A leucine on one strand of the bacterial large ribosomal subunit protein uL24 offers a binder a hydrophobic foothold among charged neighbors. Every structure and binding outcome described here is computed by a model that predicts structures, and none comes from an experiment.

The target has this sequence: MHVKVGDEVQIIKGKDRPQTAEDRKQPSGKVLRVDRRSQRIIVEGKNMVWKHLRKSEANPQGGRVQREAPIPVANVMLWNEKAGKAERIHYKREDGKKVRYFKSTKTALED

The starting design is a 94-residue minibinder: DRRAFEELLRLVRKFRRAFEGAKEMSVSERTELFYKFRETMEPFQGDKGQGELMQQAVAAAQGVLSKDKKVFDENLPRLLEALKKMEEKLERMR

Co-folded model of the target and the binder:
């Protein structure tokens, strides 16, 4: 999987994709979690669903919150901050390791 | 309930110590820590007492993810103070 926890991404498919020209000039959010088995990711603030809270002494009434549900990784592209847009990444070798990078700006992604 | 109390104290200590190292963490590491913290502590959030302090801690932890240095520097001390305050209250209740 080419996406890692902490990456900025833009959603390019589905209901959470940017709807305006201004929104398309911004990333959708930060990747909070990656599930390699299912090929899904959790993106901060996107694909919100209701989650039931367990009752406890701190929260005796329970209730519910909205939390991010997984999104297929195929629905996102990595955000190139220098270019101000989502772009496909490429790989190059550096010190015997594969490094993700954006060809357009020749900038590497961290981790 | 007594087991829940001891578990909360253990978790509060664990996460306080983990977040004390947040300045030395990568973005990926801080993001993983935040997610684990929010998910683990969700049952302990509420509108009163320790639940309110936990809610404040989770809110501050969100700021620890920020790429804005001002937001990070403002929220990390708030998070640590909230966790320390919770730990001290729980210790007095033992």
């Amino acid at each position: 999987m080419h996406v890692k926890v902490g990456d900025e991404v833009q959603i390019i498919k589905g209901k959470d994709r940017p709807q305006t020209a201004e929104d398309r000039k911004q990333p959708s959010g930060k990747v909070l979690r990656v599930d390699r088995r299912s090929q899904r990711i959790i993106v901060e603030g996107k694909n919100m669903v209701w989650k039931h809270l367990r009752k406890s002494e701190a929260n005796p009434q329970g209730g519910r919150v909205q939390r991010e549900a997984p999104i297929p990784v195929a629905n996102v592209m990595l955000w190139n901050e220098k270019a101000g847009k989502a772009e496909r990444i490429h790989y190059k070798r550096e010190d015997g390791k594969k490094v993700r990078y954006f060809k357009s700006t020749k900038t590497a992604l961290e981790d | 309930d007594r087991r829940a109390f001891e578990e909360l104290l253990r978790l509060v200590r664990k996460f306080r110590r983990a977040f004390e190292g947040a300045k030395e963490m990568s973005v990926s590491e801080r993001t993983e820590l935040f997610y684990k913290f929010r998910e683990t502590m969700e049952p302990f959030q509420g509108d009163k007492g320790q639940g309110e302090l936990m809610q404040q801690a989770v809110a501050a932890a969100q700021g620890v993810l920020s790429k804005d240095k001002k937001v990070f520097d403002e929220n990390l001390p708030r998070l640590l103070e909230a966790l320390k305050k919770m730990e001290e209250k729980l210790e007095r209740m033992r």

That leucine is the target's Leu32, and the binder's second helix lies across it. Each candidate is a variant of the best design so far, called the parent, and is compared with it.

## Glutamine at 35

What happens on changing the binder's Tyr35 to Gln? In the second helix, the tyrosine rests against the target's Leu32, Arg33 and Ile42.

The candidate is predicted to bind far more weakly, and the parent stays. No reliable pose emerges, so the new contacts are unknown. A smaller, polar glutamine probably cannot cover this largely hydrophobic patch as an aromatic ring does.

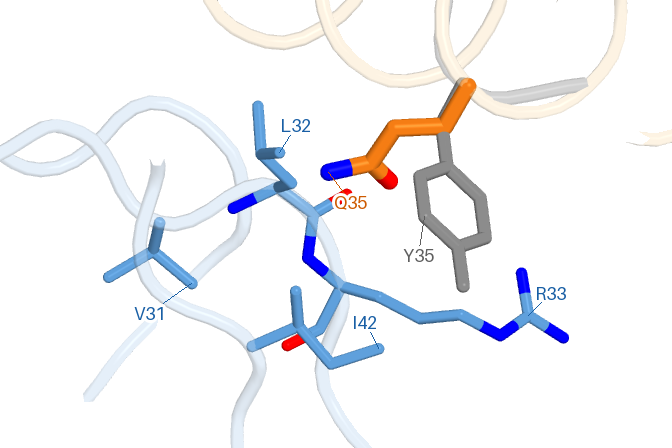
Tyr35 to Gln is laid onto the parent's pose, with the old side chain gray, the new one orange and the target's Leu32, Arg33 and Ile42 blue. Throughout, dashed lines are the polar contacts of just the one model drawn; the text goes by what most predictions agree on, which may be fewer bonds.

## Glutamate at 38

How does changing Arg38 to Glu affect the design? This second-helix arginine forms a salt bridge with the target's Glu68 and lies against its Arg67, despite their shared charge.

Predicted binding is much weaker, so arginine remains. The binder cannot be placed with confidence. Reversing the charge likely turns attraction to the target's Glu68 into repulsion.

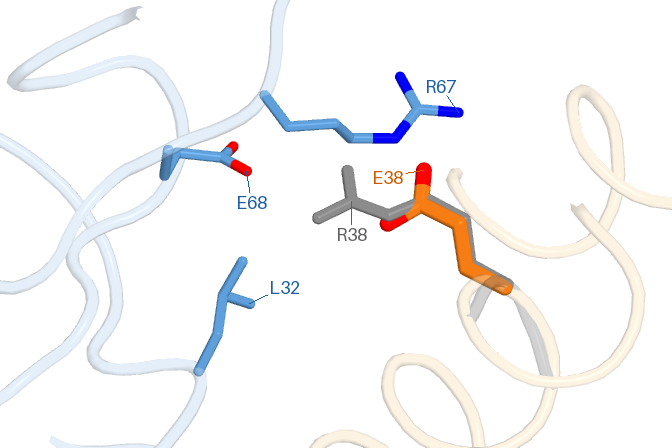
Arg38 to Glu is overlaid on the parent's pose beside the target's Arg67 and Glu68.

## Threonine at 65

What comes of changing Leu65 to Thr in the binder's third helix? The leucine only grazes the target's Lys30 and Leu32.

This candidate is predicted to bind more tightly and becomes the parent. Thr65 sits against the target's Lys30 and hydrogen bonds to it through both backbone and side chain. Elsewhere, the binder's Gln62 settles against the target's Glu44, while the binder's Thr31 loses touch with Lys30. A small polar residue seems a better partner for the lysine than a loosely placed leucine.

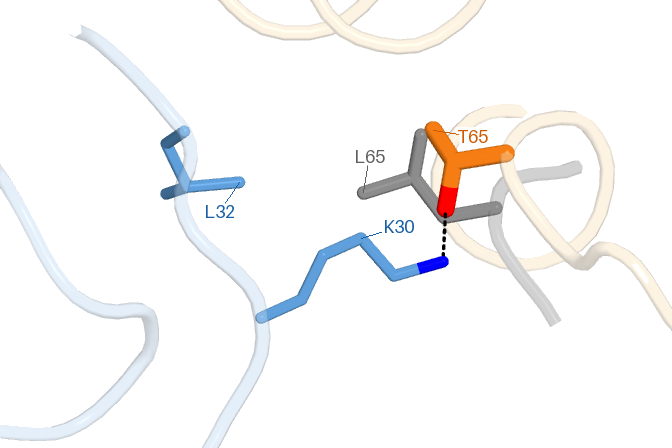
Leu65 to Thr is shown with the target's Lys30 and Leu32.

## Tyrosine at 44

Does changing Phe44 to Tyr matter? The phenylalanine, at the end of the binder's second helix, leans on Ala58 in a target loop.

Predicted binding is about the same, and the change is not kept. Tyr44 still meets Ala58, suggesting that either ring serves. The binder's Ala4 gains contact with the target's Glu57, and new hydrogen bonds reach the target's Asn59 and Arg67, all without a clear benefit.

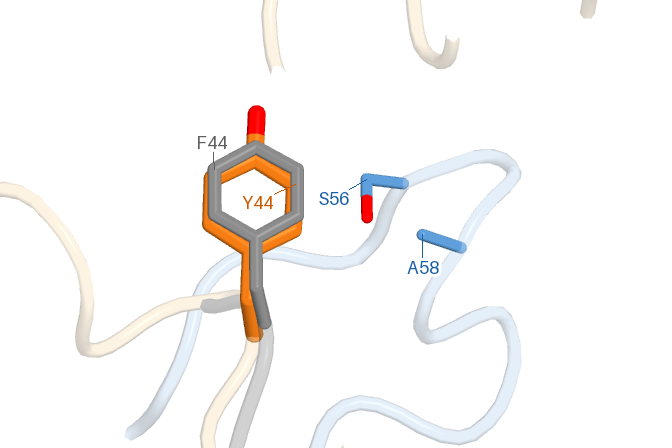
Phe44 to Tyr appears beside the target's Ser56 and Ala58.

## Glutamine at 35 with Thr65

With Thr65 in the binder, what does changing Tyr35 to Gln do? The ring still covers the target's Leu32, Arg33 and Ile42.

The result is predicted to bind far more weakly than the parent, which keeps its tyrosine. Again there is no dependable pose. The added bonds to the target's Lys30 apparently cannot make up for losing the ring.

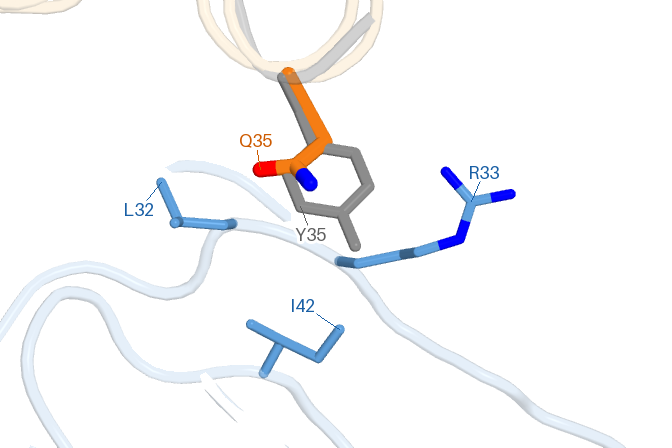
Tyr35 to Gln is superimposed on the parent's pose near the target's Leu32, Arg33 and Ile42.

## Tryptophan at 31

What follows from changing Thr31 to Trp? This second-helix threonine nestles against the target's Val5, Gly6 and Leu32.

Binding is expected to weaken sharply, and the candidate is set aside. The model finds no convincing arrangement for the complex. The helix runs close to the target here, and there is probably no room for a bulky indole.

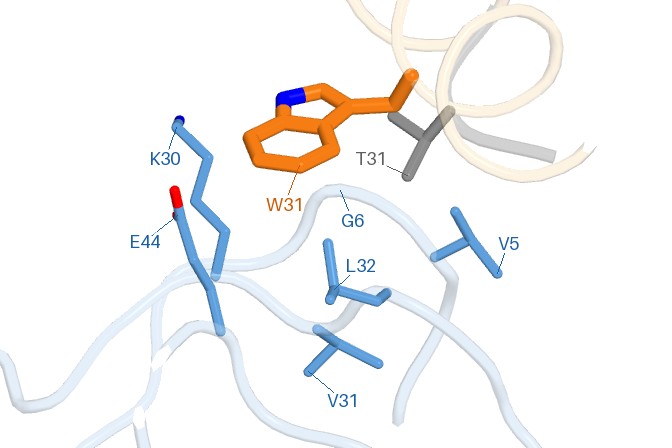
Thr31 to Trp is drawn among the target's Val5, Gly6, Lys30 and Leu32.

## Lysine at 38

How does the binder respond to changing Arg38 to Lys? The arginine pairs with the target's Glu68 and rests on its Arg67.

It is predicted to bind much more weakly, so the parent stands. Lys38 keeps the salt bridge but loses the contact with Arg67. The pose shifts, bringing the binder's Asp47 into a salt bridge and a backbone hydrogen bond with the target's Arg64. Positive charge alone seems insufficient, and arginine's reach and flat guanidinium group may help set the helix in position.

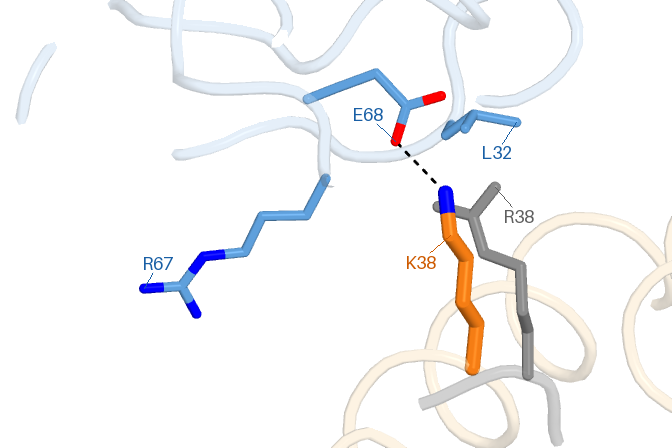
Arg38 to Lys is shown with the target's Leu32, Arg67 and Glu68.

## Tyrosine at 1 and tryptophan at 44

What if the binder takes two changes, Asp1 to Tyr and Phe44 to Trp? The terminal aspartate touches the target's similarly charged Glu57, and the phenylalanine touches its Ala58.

Together they leave predicted binding essentially unchanged, and neither is carried forward. Tyr1 lies against Glu57 without the charge conflict, while Trp44 stays on Ala58 and hydrogen bonds to its backbone. These contacts look favorable and do not explain the lack of gain.

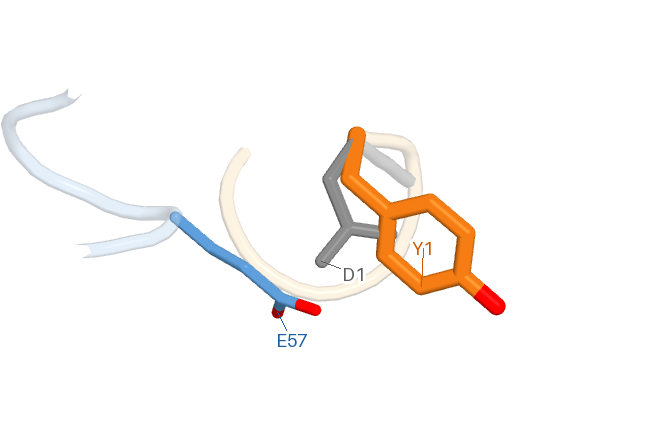
Asp1 to Tyr appears next to the target's Glu57.

## Glutamate at 38 with Thr65

How does changing Arg38 to Glu play out in the binder carrying Thr65? The arginine still contacts the target's Arg67 and bridges to its Glu68.

This candidate is predicted to bind far more weakly and is dropped. Its pose is too uncertain to read. As before, placing one carboxylate opposite another is a likely cause, along with the loss of arginine's shape.

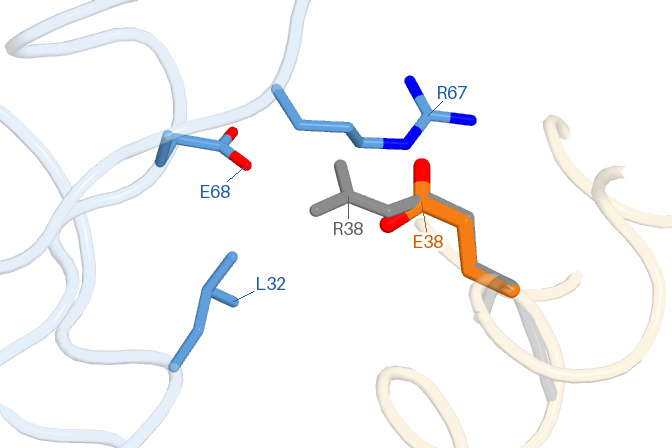
Arg38 to Glu is laid onto the parent's pose by the target's Leu32, Arg67 and Glu68.

## Arginine at 36

What is the effect of changing Lys36 to Arg? Although it belongs to the binder's second helix, this lysine has no lasting contact with the target.

Computed binding holds level, and the parent is retained. Arg36 finds no stable partner either, which may be why the swap matters so little. The binder's nearby Glu39 gains salt bridges to the target's Lys51 and Arg67, with no evident payoff.

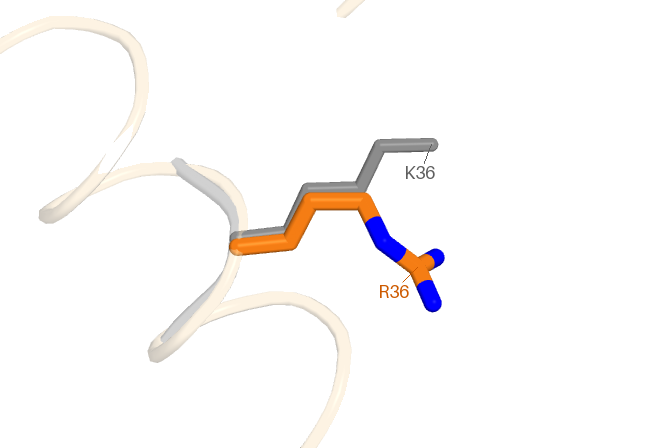
Lys36 to Arg is shown with no target residue near enough to draw.

## Tryptophan at 66

Where does changing Ser66 to Trp lead? The serine, in the loop after the binder's third helix, just brushes the target's Lys30.

The design is predicted to bind more weakly, so serine stays. Trp66 makes only the same glancing contact, which leaves the decline unexplained. One possibility is that a large ring with nowhere to bury itself disturbs the loop.

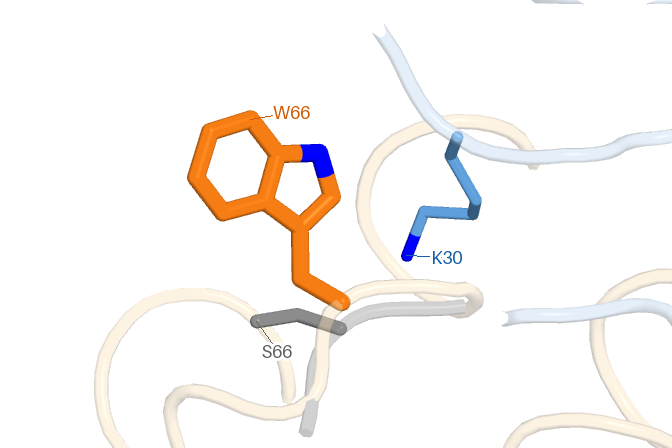
Ser66 to Trp is drawn beside the target's Lys30.

## Valine at 31

What about changing the binder's Thr31 to Val? The threonine fits against the target's Val5, Gly6 and Leu32.

There is little difference in predicted binding, and threonine is kept. Val31 contacts Val5 and Leu32, though no longer Gly6. Since valine is close to threonine in shape and tryptophan is much larger, size appears to matter more here than the hydroxyl.

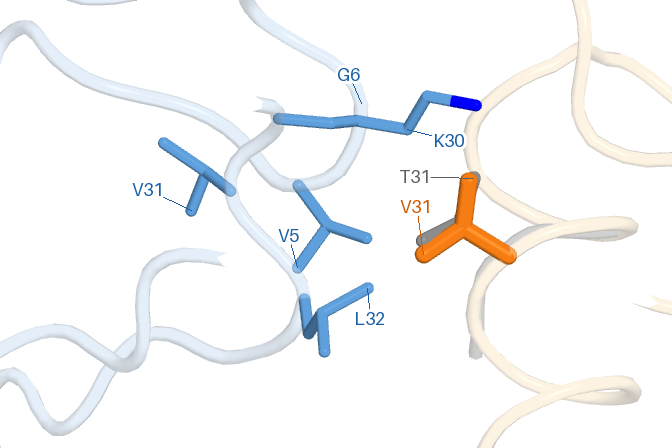
Thr31 to Val appears with the target's Val5, Gly6 and Leu32.

## Proline at 38

How does a candidate with the change Arg38 to Pro fare? In the parent, the arginine reaches the target's Arg67 and Glu68.

It is predicted to bind far more weakly and goes no further. No trustworthy pose is found. Proline cannot form the salt bridge, and because it lacks a backbone amide hydrogen, it may also distort the binder's main contact helix.

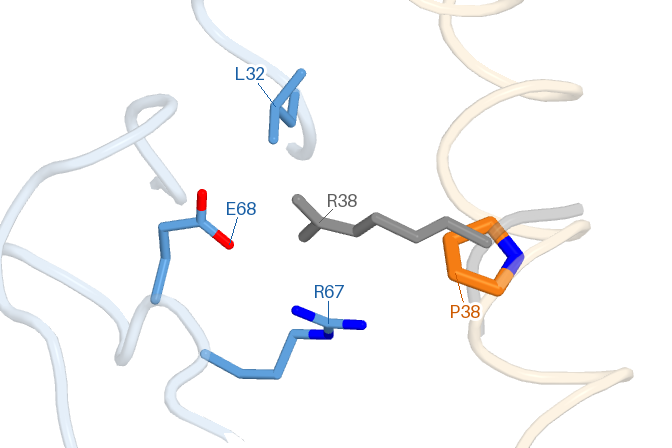
Arg38 to Pro is overlaid on the parent's pose near the target's Arg67 and Glu68.

## Lysine at 32 and glutamate at 43

What results from changing both Glu32 to Lys and Pro43 to Glu in the binder's second helix? Glu32 rests on the target's Val5, while Pro43 skims its Ala58 and Asn59.

With both changes the design is predicted to bind more tightly, and it becomes the parent. Lys32 still rests on Val5, and Glu43 only lightly meets the target's Lys51, Ser56, Ala58 and Asn59. The contacts offer no clear explanation. Removing proline might steady the helix, but neither change is tested alone, so neither can take the credit.

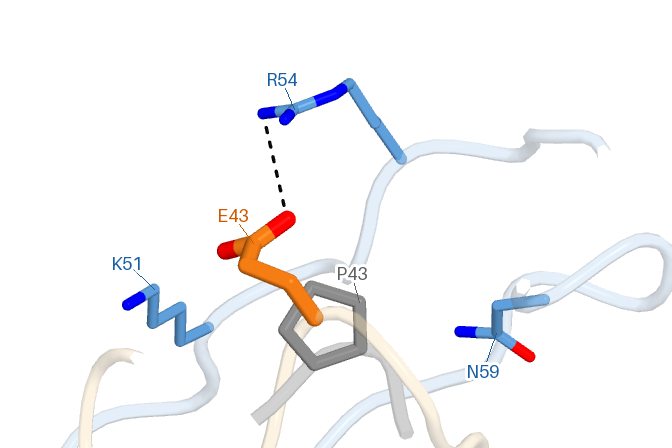
Pro43 to Glu is shown with the target's Lys51, Arg54 and Asn59.

## Serine at 1 and tryptophan at 38

What do the changes Asp1 to Ser and Arg38 to Trp do together? The binder's Asp1 hydrogen bonds through its backbone to the target's Glu57, with their negative charges close, and its Arg38 bridges to the target's Glu68.

Predicted binding becomes far weaker, and the pair is rejected. Neither new side chain can be placed reliably. The earlier results at position 38 cast suspicion on tryptophan, though this candidate alone cannot separate the two changes.

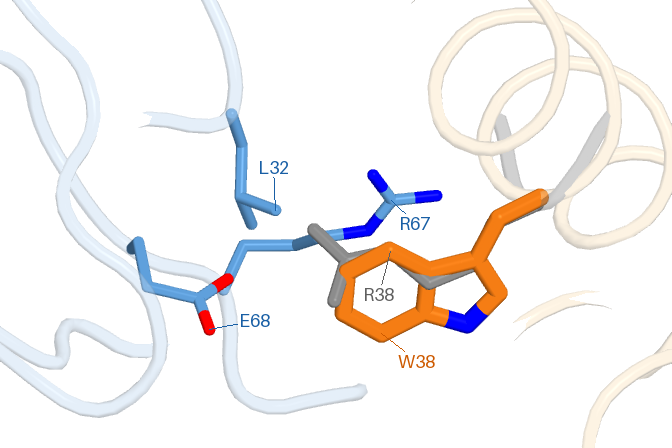
Arg38 to Trp is drawn with the target's Leu32, Arg67 and Glu68.

## Serine at 1

What does changing Asp1 to Ser do by itself? The binder's aspartate has both a backbone hydrogen bond and a charge conflict with the target's Glu57.

The candidate is predicted to bind more tightly and takes over as parent. Ser1 touches Glu57 and hydrogen bonds to it. Relief of repulsion probably helps, but tyrosine also removes the charge and brings no gain alongside Trp44, so serine's small size and hydrogen bond may count too. The result also points to Trp38 as the previous candidate's problem.

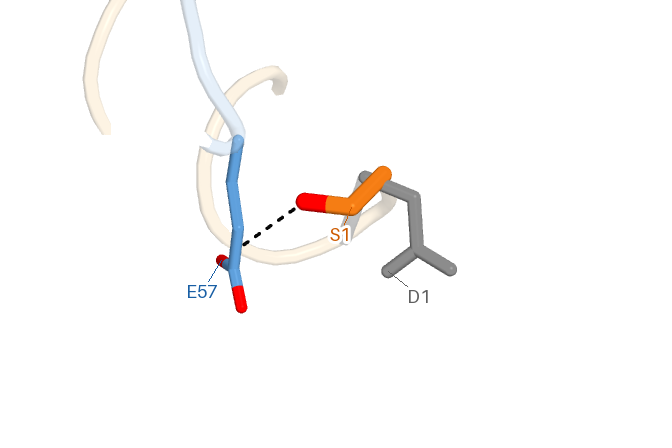
Asp1 to Ser appears beside the target's Glu57.

## Arginine at 27

How does changing Val27 to Arg turn out? Near the start of the binder's second helix, the valine lies against the target's Gly6.

The candidate is predicted to bind about as tightly as the parent, which stays. Arg27 hydrogen bonds to the backbone of Gly6. The binder's Lys67 gains a salt bridge to the target's Glu8, while the binder's Arg3 loses one to the target's Glu57, so gains and losses may cancel.

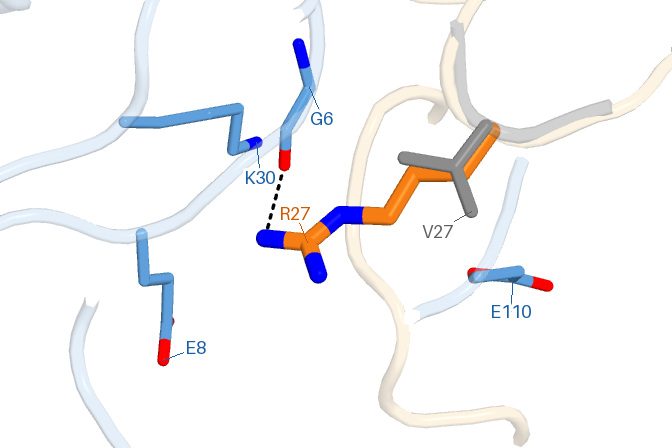
Val27 to Arg is shown with the target's Gly6, Glu8, Lys30 and Glu110.

## What the target asks of a binder

The best design combines Leu65 to Thr, Glu32 to Lys, Pro43 to Glu and Asp1 to Ser. It is predicted to bind far more tightly than the start, with a confidently modelled interface.

Its sequence is: SRRAFEELLRLVRKFRRAFEGAKEMSVSERTKLFYKFRETMEEFQGDKGQGELMQQAVAAAQGVTSKDKKVFDENLPRLLEALKKMEEKLERMR

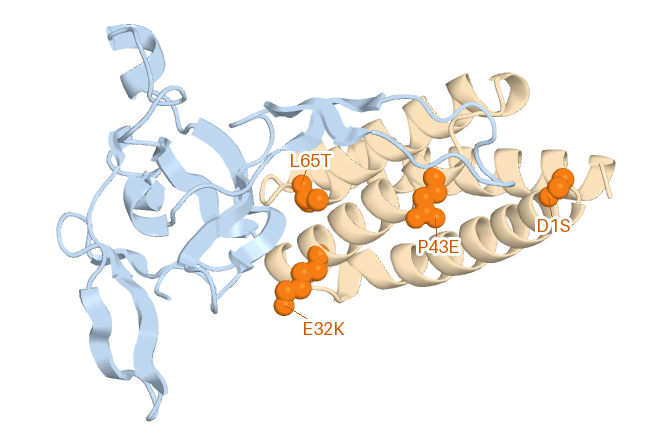
The final complex shows the target in pale blue and the binder in pale orange, with side chains that differ from the start as orange spheres.

The predictions favor a binder helix with two anchors: an aromatic Tyr35 over the target's Leu32, Arg33 and Ile42, and Arg38 reaching the target's Glu68 beside its Arg67. Binder position 31 suits a compact residue, threonine or valine, against the target's Val5 and Leu32. The binder's Glu42 bridges to the target's Lys51 and Arg67, though no candidate tests its importance.

At the edges, the predictions favor small polar residues, with the binder's Thr65 at the target's Lys30 and its Ser1 at the target's Glu57. The binder's Lys32 and Glu43 are supported only as a pair, while positions 27, 36 and 44 tolerate the alternatives tried. The computed results argue against glutamine at binder position 35, tryptophan at 31 or 66, and every tested replacement for Arg38, even lysine.